# Reshaping a minibinder against a CBS domain-containing protein

The surface this binder covered was mostly helical, with aromatic and aliphatic side chains bordered by charged residues and loops. It belonged to a CBS domain-containing protein from Thermoactinomycetaceae, and the 68-residue minibinder lay against it mainly through its first and third helices.

Target sequence: MLIRNCLTPRNELETVCLDTSVEKTLERLKEYRLESIPVLDRQKRFAGITGYGCIFKAWVFQGEPDGFFTAQQSISSTVQTVPVLTMDSDFEETLPIMVRYPFVPIVEDKGTFAGIVKISAIESALKCTFGYGMKGTRFLIGVFIDMPHVLEELLDSIKSFGVNIISIASFDAGNTAARRILLKVSPSPYDEQIVQRLTEKGFRVINVHSDHRR

Starting binder: SKEKEKENFNSFLDYLLNRLGGSDKEEIKEDAKSFIDDYYDDDDDDDDDDDDDDLYQIMASFIKEILS

All structures and binding effects were computed, and none was measured. Each candidate carried a few replacements and was compared with the incumbent, the best design up to that point.

## E5M and I63A

Following E5M and I63A, the predicted complex was more stable, and this candidate became the incumbent. In the first helix, Met5 lay against the target's Val60 and Phe61 as glutamate had, perhaps suiting that greasy patch better without a charge. In the third, Ala63 kept the target's Tyr52 but gave up its Phe56. Neither replacement could be credited alone.

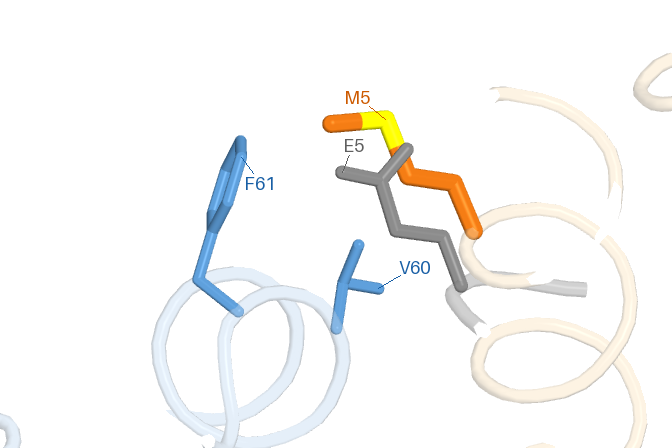
E5M beside target Val60 and Phe61, with the old side chain gray, the new one orange and target residues blue. These views use one predicted model apiece and draw its polar contacts as dashes; only those that persist from model to model count as bonds in the text.

## M5Y and S11F

With M5Y and S11F introduced, predicted affinity fell sharply. Phe11 rested on the target's Trp59, which serine had only grazed, but Tyr5 lost the target's Phe61, and binder Asn8 lost its hydrogen bond to the backbone of target Val60. Two rigid rings may have seated the first helix less well.

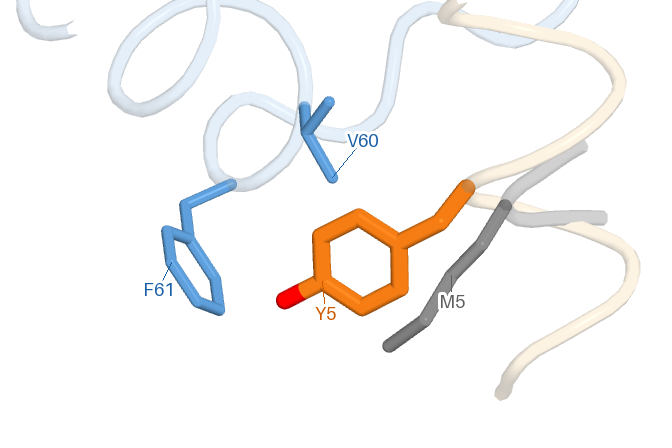
M5Y near target Val60 and Phe61, with the old binder laid onto the new pose.

## S11K and S68N

Due to S11K and S68N, the modelled interaction was undermined. Lys11 gained contact with the target's Trp59, and the terminal Asn68 with its Arg33. However, binder Met5 moved from target Val60 and Phe61 to Phe56, and binder Asn8 again lost its hydrogen bond. These exchanges did not clearly explain the decline.

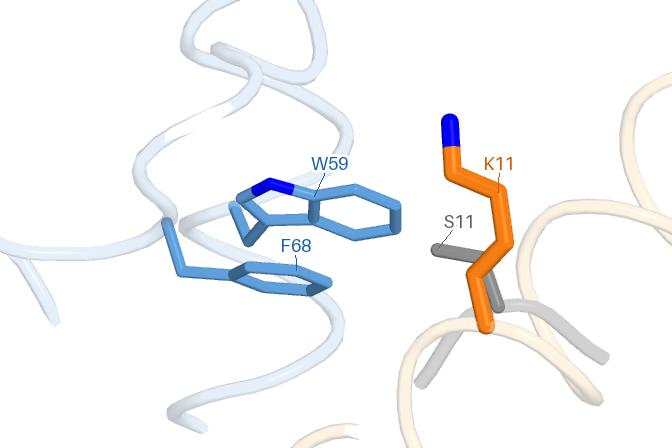
S11K near target Trp59 and Phe68, with the old binder laid onto the new pose.

## S11K, A60G and L67I

Following S11K, A60G and L67I, the predicted complex was more stable, and all three were carried into a new incumbent. Lys11 again lay on the target's Trp59. Gly60 only brushed the target's Tyr52, where alanine had packed, while Ile67 kept the target's Lys30 and Tyr52 and added a backbone hydrogen bond to Lys30.

The pose shifted, and binder Asn8 now hydrogen-bonded to target Glu64. Since S11K had also appeared in a losing candidate, the third helix was a plausible source of the gain, with glycine perhaps making room for it to settle.

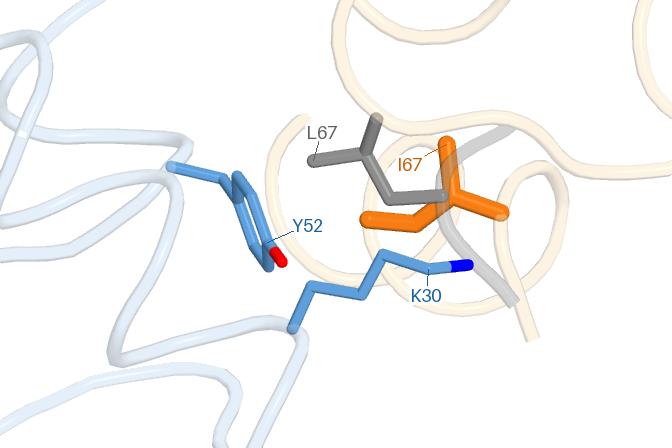
L67I beside target Lys30 and Tyr52.

## Y56F, S61E and S68N

With Y56F, S61E and S68N introduced, predicted affinity held about steady, so the incumbent stayed. The binder's new Phe56 kept tyrosine's contacts with target Phe56, Lys57 and Phe61, and Asn68 reached target Arg33. Glu61 traded serine's hydrogen bonds to target Glu35 for contact between like charges, surprisingly without a net penalty.

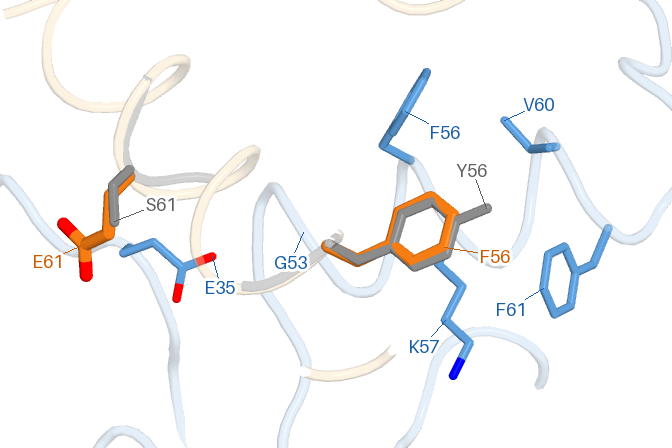
Y56F and S61E among target Glu35, Phe56, Lys57 and Phe61.

## M59F and K64F

Due to M59F and K64F, the modelled interaction was weakened. Phe59 touched the target's Phe56, as methionine had. Phe64 kept lysine's packing against target Leu34, Glu35 and Tyr52, but its ring could not supply the hydrogen bond to the backbone of target Arg33. Binder Ile67 also lost its hydrogen bond to target Lys30.

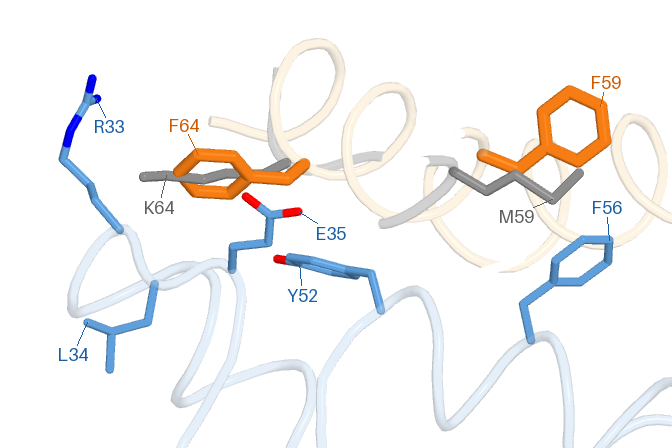
K64F and M59F with target Arg33, Leu34, Glu35, Tyr52 and Phe56.

## Y56F and M59F

Following Y56F and M59F, the predicted complex was far less stable. Binder position 56 kept its partners and Phe59 added the target's Tyr52, yet binder Arg19 and Leu20 both lost target Glu27. Both candidates with M59F had declined, suggesting that flexible methionine fitted beside the target's rings better than another ring did.

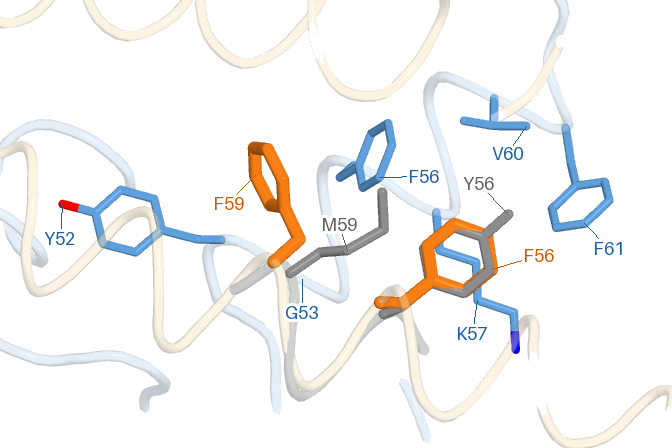
Y56F and M59F near target Tyr52, Phe56, Lys57 and Phe61.

## K11W, D49L and A63E

With K11W, D49L and A63E introduced, predicted affinity dropped steeply, and no reliable pose emerged. In the incumbent, Lys11 lay on the target's Trp59, Asp49 sat in a loop without lasting target contact, and Ala63 met the target's Tyr52. A larger, charged residue at 63 may have been hard to accommodate.

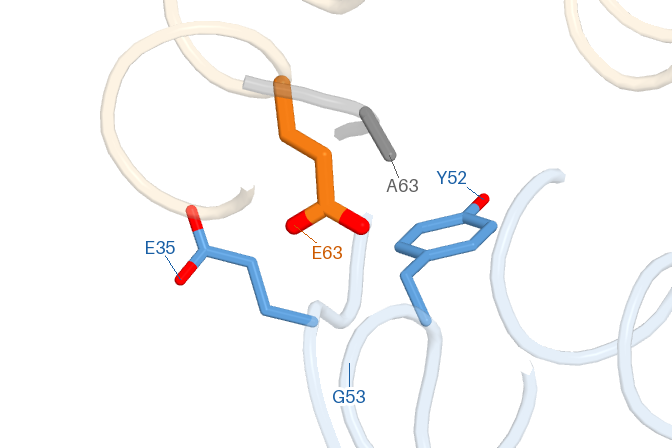
A63E near target Glu35, Tyr52 and Gly53.

## Y15I, L20E and G60K

Due to Y15I, L20E and G60K, the modelled interaction was badly undermined, leaving the binder's placement uncertain. Tyr15 had hydrogen-bonded to the backbone of target Phe69, and Leu20 had covered target Leu26, Glu27 and Lys30. Removing the hydroxyl, putting an acid near target Glu27 or crowding the space above Gly60 could each have contributed.

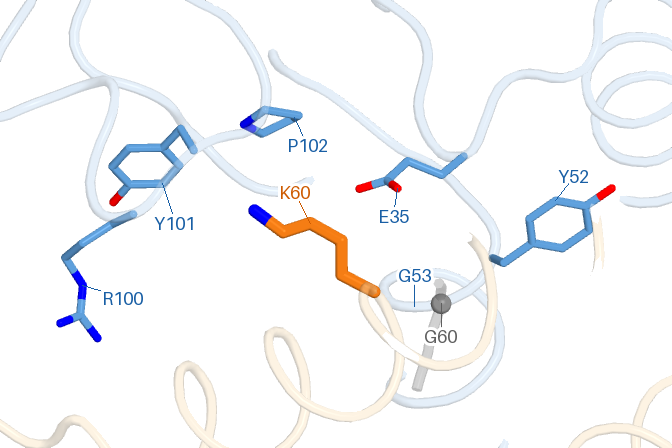
G60K near target Glu35, Tyr52, Gly53 and Arg100.

## F12D and L20M

Following F12D and L20M, the predicted complex was much less stable and had no dependable pose. Binder Phe12 had nestled among the target's Tyr52, Phe56 and Phe69. A small, charged aspartate there seemed a likelier cause than methionine, which preserved the hydrophobic character of position 20.

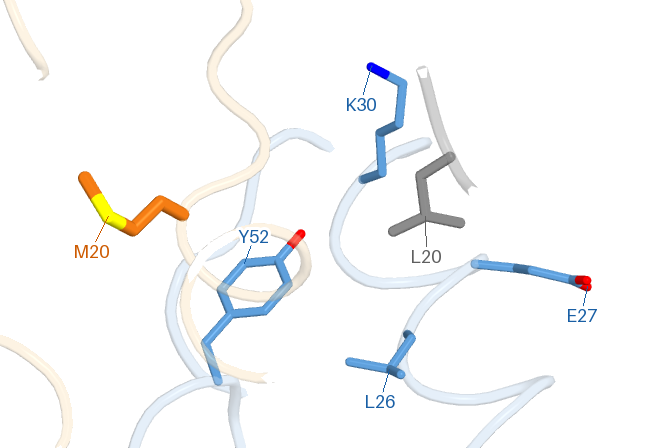
L20M near target Leu26, Glu27 and Lys30, with the variant laid onto the earlier design's pose.

## K64F and S68N

With K64F and S68N introduced, predicted affinity was about unchanged, and the incumbent remained. Phe64 again exchanged a hydrogen bond to the target's Arg33 for packing, and Asn68 touched the same arginine. Lysine thus appeared dispensable here, which cast more suspicion on M59F in the earlier pairing.

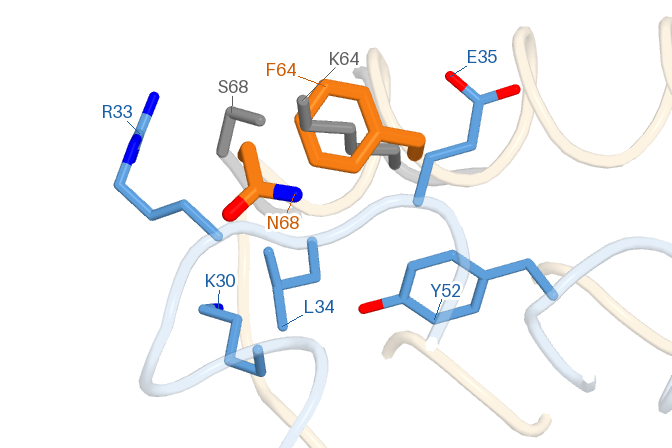
K64F and S68N beside target Arg33, Leu34, Glu35 and Tyr52.

## Y56F and S68N

Due to Y56F and S68N, the modelled interaction was weakened. Binder position 56 retained its partners and Asn68 met target Arg33, but binder Ile67 lost target Tyr52. The same pair had been neutral alongside S61E, a difference the contacts did not readily explain.

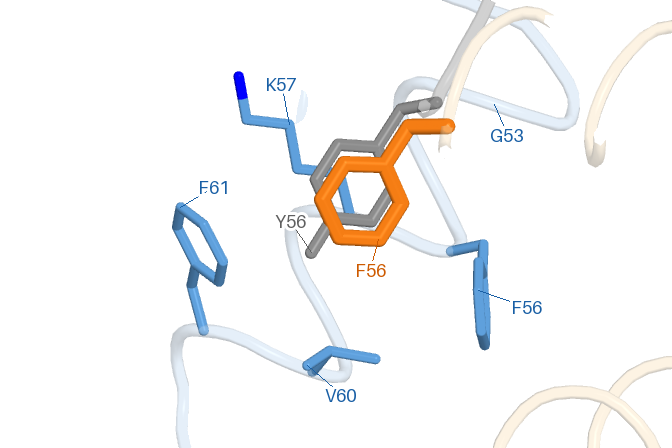
Y56F beside target Phe56, Lys57 and Phe61.

## M5Y, L16A and Q57W

Following M5Y, L16A and Q57W, the predicted complex was far less stable, with no trustworthy pose. Met5 had touched the target's Phe56, Leu16 had spanned its Leu26 and Tyr52, and Gln57 had hydrogen-bonded to its Arg100 backbone. Alanine may have left a cavity while the two rings added awkward bulk.

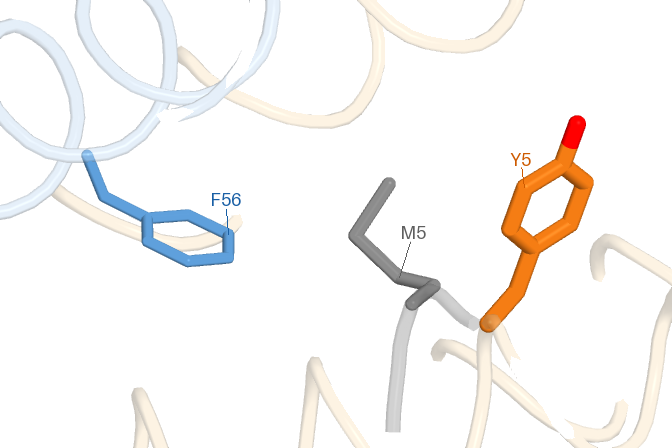
M5Y near target Phe56, with the variant laid onto the earlier design's pose.

## K11M and L20A

With K11M and L20A introduced, predicted affinity fell. Met11 preserved the contact with the target's Trp59. Ala20 still held target Lys30 but no longer reached Leu26 or Glu27, so lost hydrophobic coverage was a reasonable explanation. Binder Asn8 also let go of target Glu64.

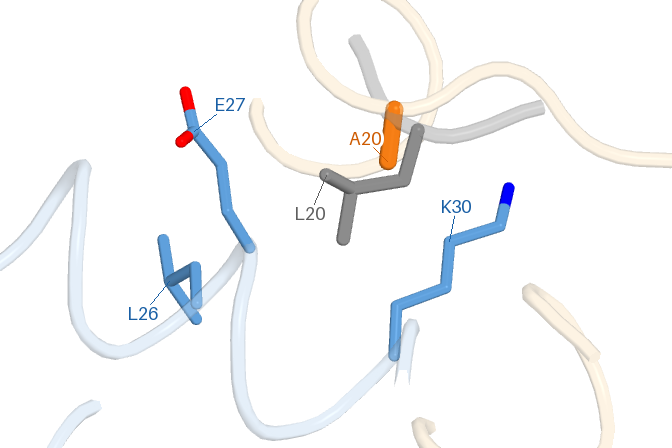
L20A beside target Leu26, Glu27 and Lys30.

## F9A, D50E and Y56L

Due to F9A, D50E and Y56L, the modelled interaction was severely undermined, and the pose moved. Ala9 still touched the target's Phe56, but with far less side chain to offer. In the binder's loop, Glu50 lost aspartate's salt bridge to target Arg100, while Leu56 lost target Phe61. Removing two rings probably thinned the aromatic packing.

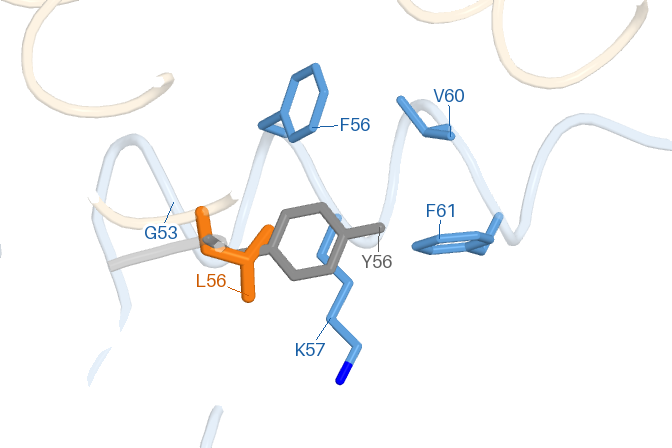
Y56L near target Gly53, Phe56, Lys57 and Phe61.

## A63Q, I67T and S68A

Following A63Q, I67T and S68A, the predicted complex was much less stable, and the binder could not be placed with confidence. Ala63 and Ile67 had both lain against the target's Tyr52, whereas Ser68 had only skimmed its Arg33. Two polar replacements facing that ring may have been a poor match.

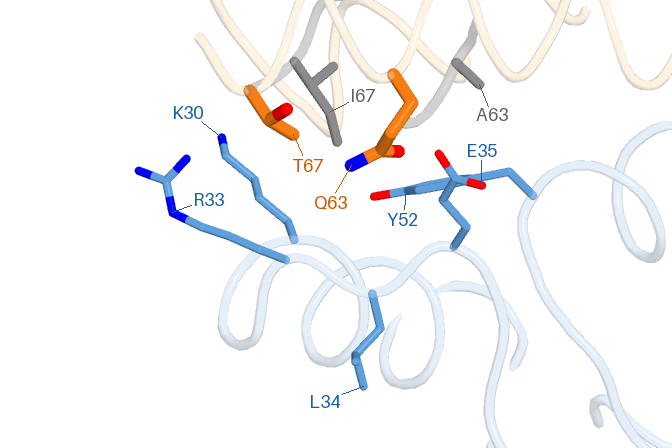
I67T and A63Q near target Lys30, Arg33, Glu35 and Tyr52.

## F12L and R19S

With F12L and R19S introduced, predicted affinity plunged, and no convincing pose was found. Leucine removed the ring that had sat among the target's aromatics, and serine removed the charge that had formed salt bridges with target Glu23 and Glu27. Either loss could have mattered.

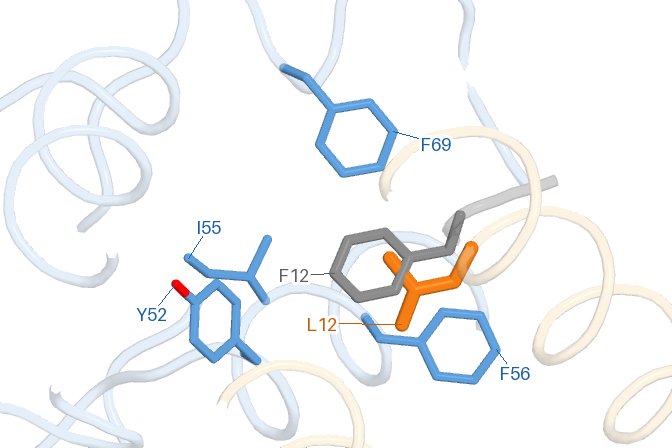
F12L near target Tyr52, Ile55, Phe56 and Phe69, with the variant laid onto the earlier design's pose.

## D50F and Q57N

Due to D50F and Q57N, the contacts changed, but the modelled interaction was essentially undisturbed in strength, and the incumbent stayed. Phe50 gave up the salt bridge to the target's Arg100, and the shorter Asn57 lost the hydrogen bond to its backbone. Those links therefore seemed to contribute little.

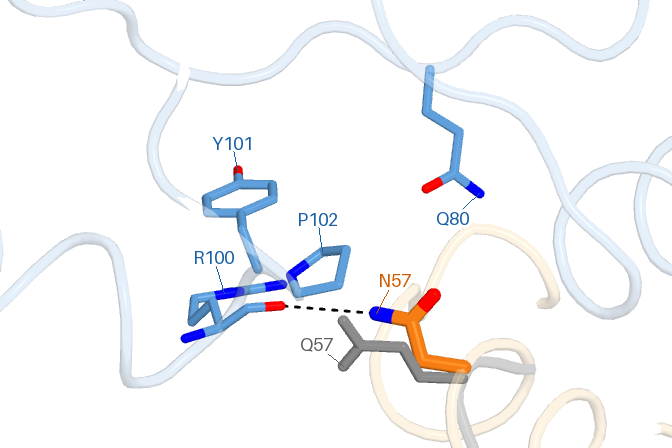
Q57N near target Gln80, Arg100 and Tyr101.

## What this target wants from a binder

The best design came from the fourth candidate and carried E5M, S11K, A60G, I63A and L67I. It had a confidently modelled interface and was predicted to bind better than the start.

Final binder: SKEKMKENFNKFLDYLLNRLGGSDKEEIKEDAKSFIDDYYDDDDDDDDDDDDDDLYQIMGSFAKEIIS

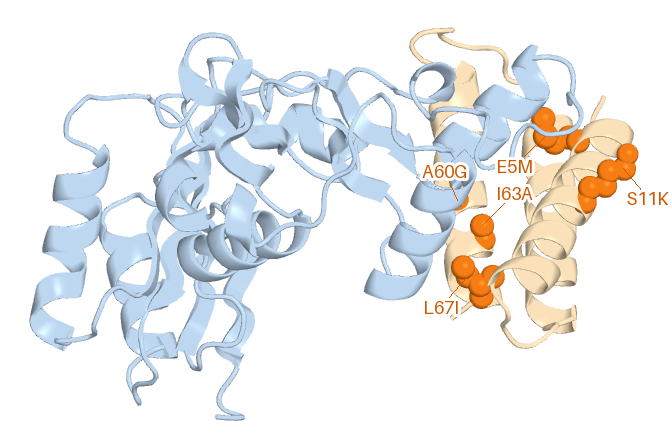
The final complex, with the target pale blue, the binder pale orange and the side chains that differ from the start as orange spheres.

Because replacements always came in groups, the preferences at single positions remained inferences. The predictions favored hydrophobic coverage of the target's Tyr52 and Phe56, with aromatic rings at binder positions 9, 12 and 56 and flexible methionines at 5 and 59. They also favored binder Leu16 and Leu20 over target Leu26, Tyr15 against target Phe69, and Arg19 facing target Glu23 and Glu27. Along the third helix, small residues at 60 and 63 and isoleucine at 67 fared best beside target Tyr52.

The binder's positions 50, 57, 61 and 64 looked more forgiving. The predictions argued against adding rings at 5 or 59, shrinking the hydrophobic side chains of the first helix, and placing charged or polar groups at 12, 20, 60, 63 or 67.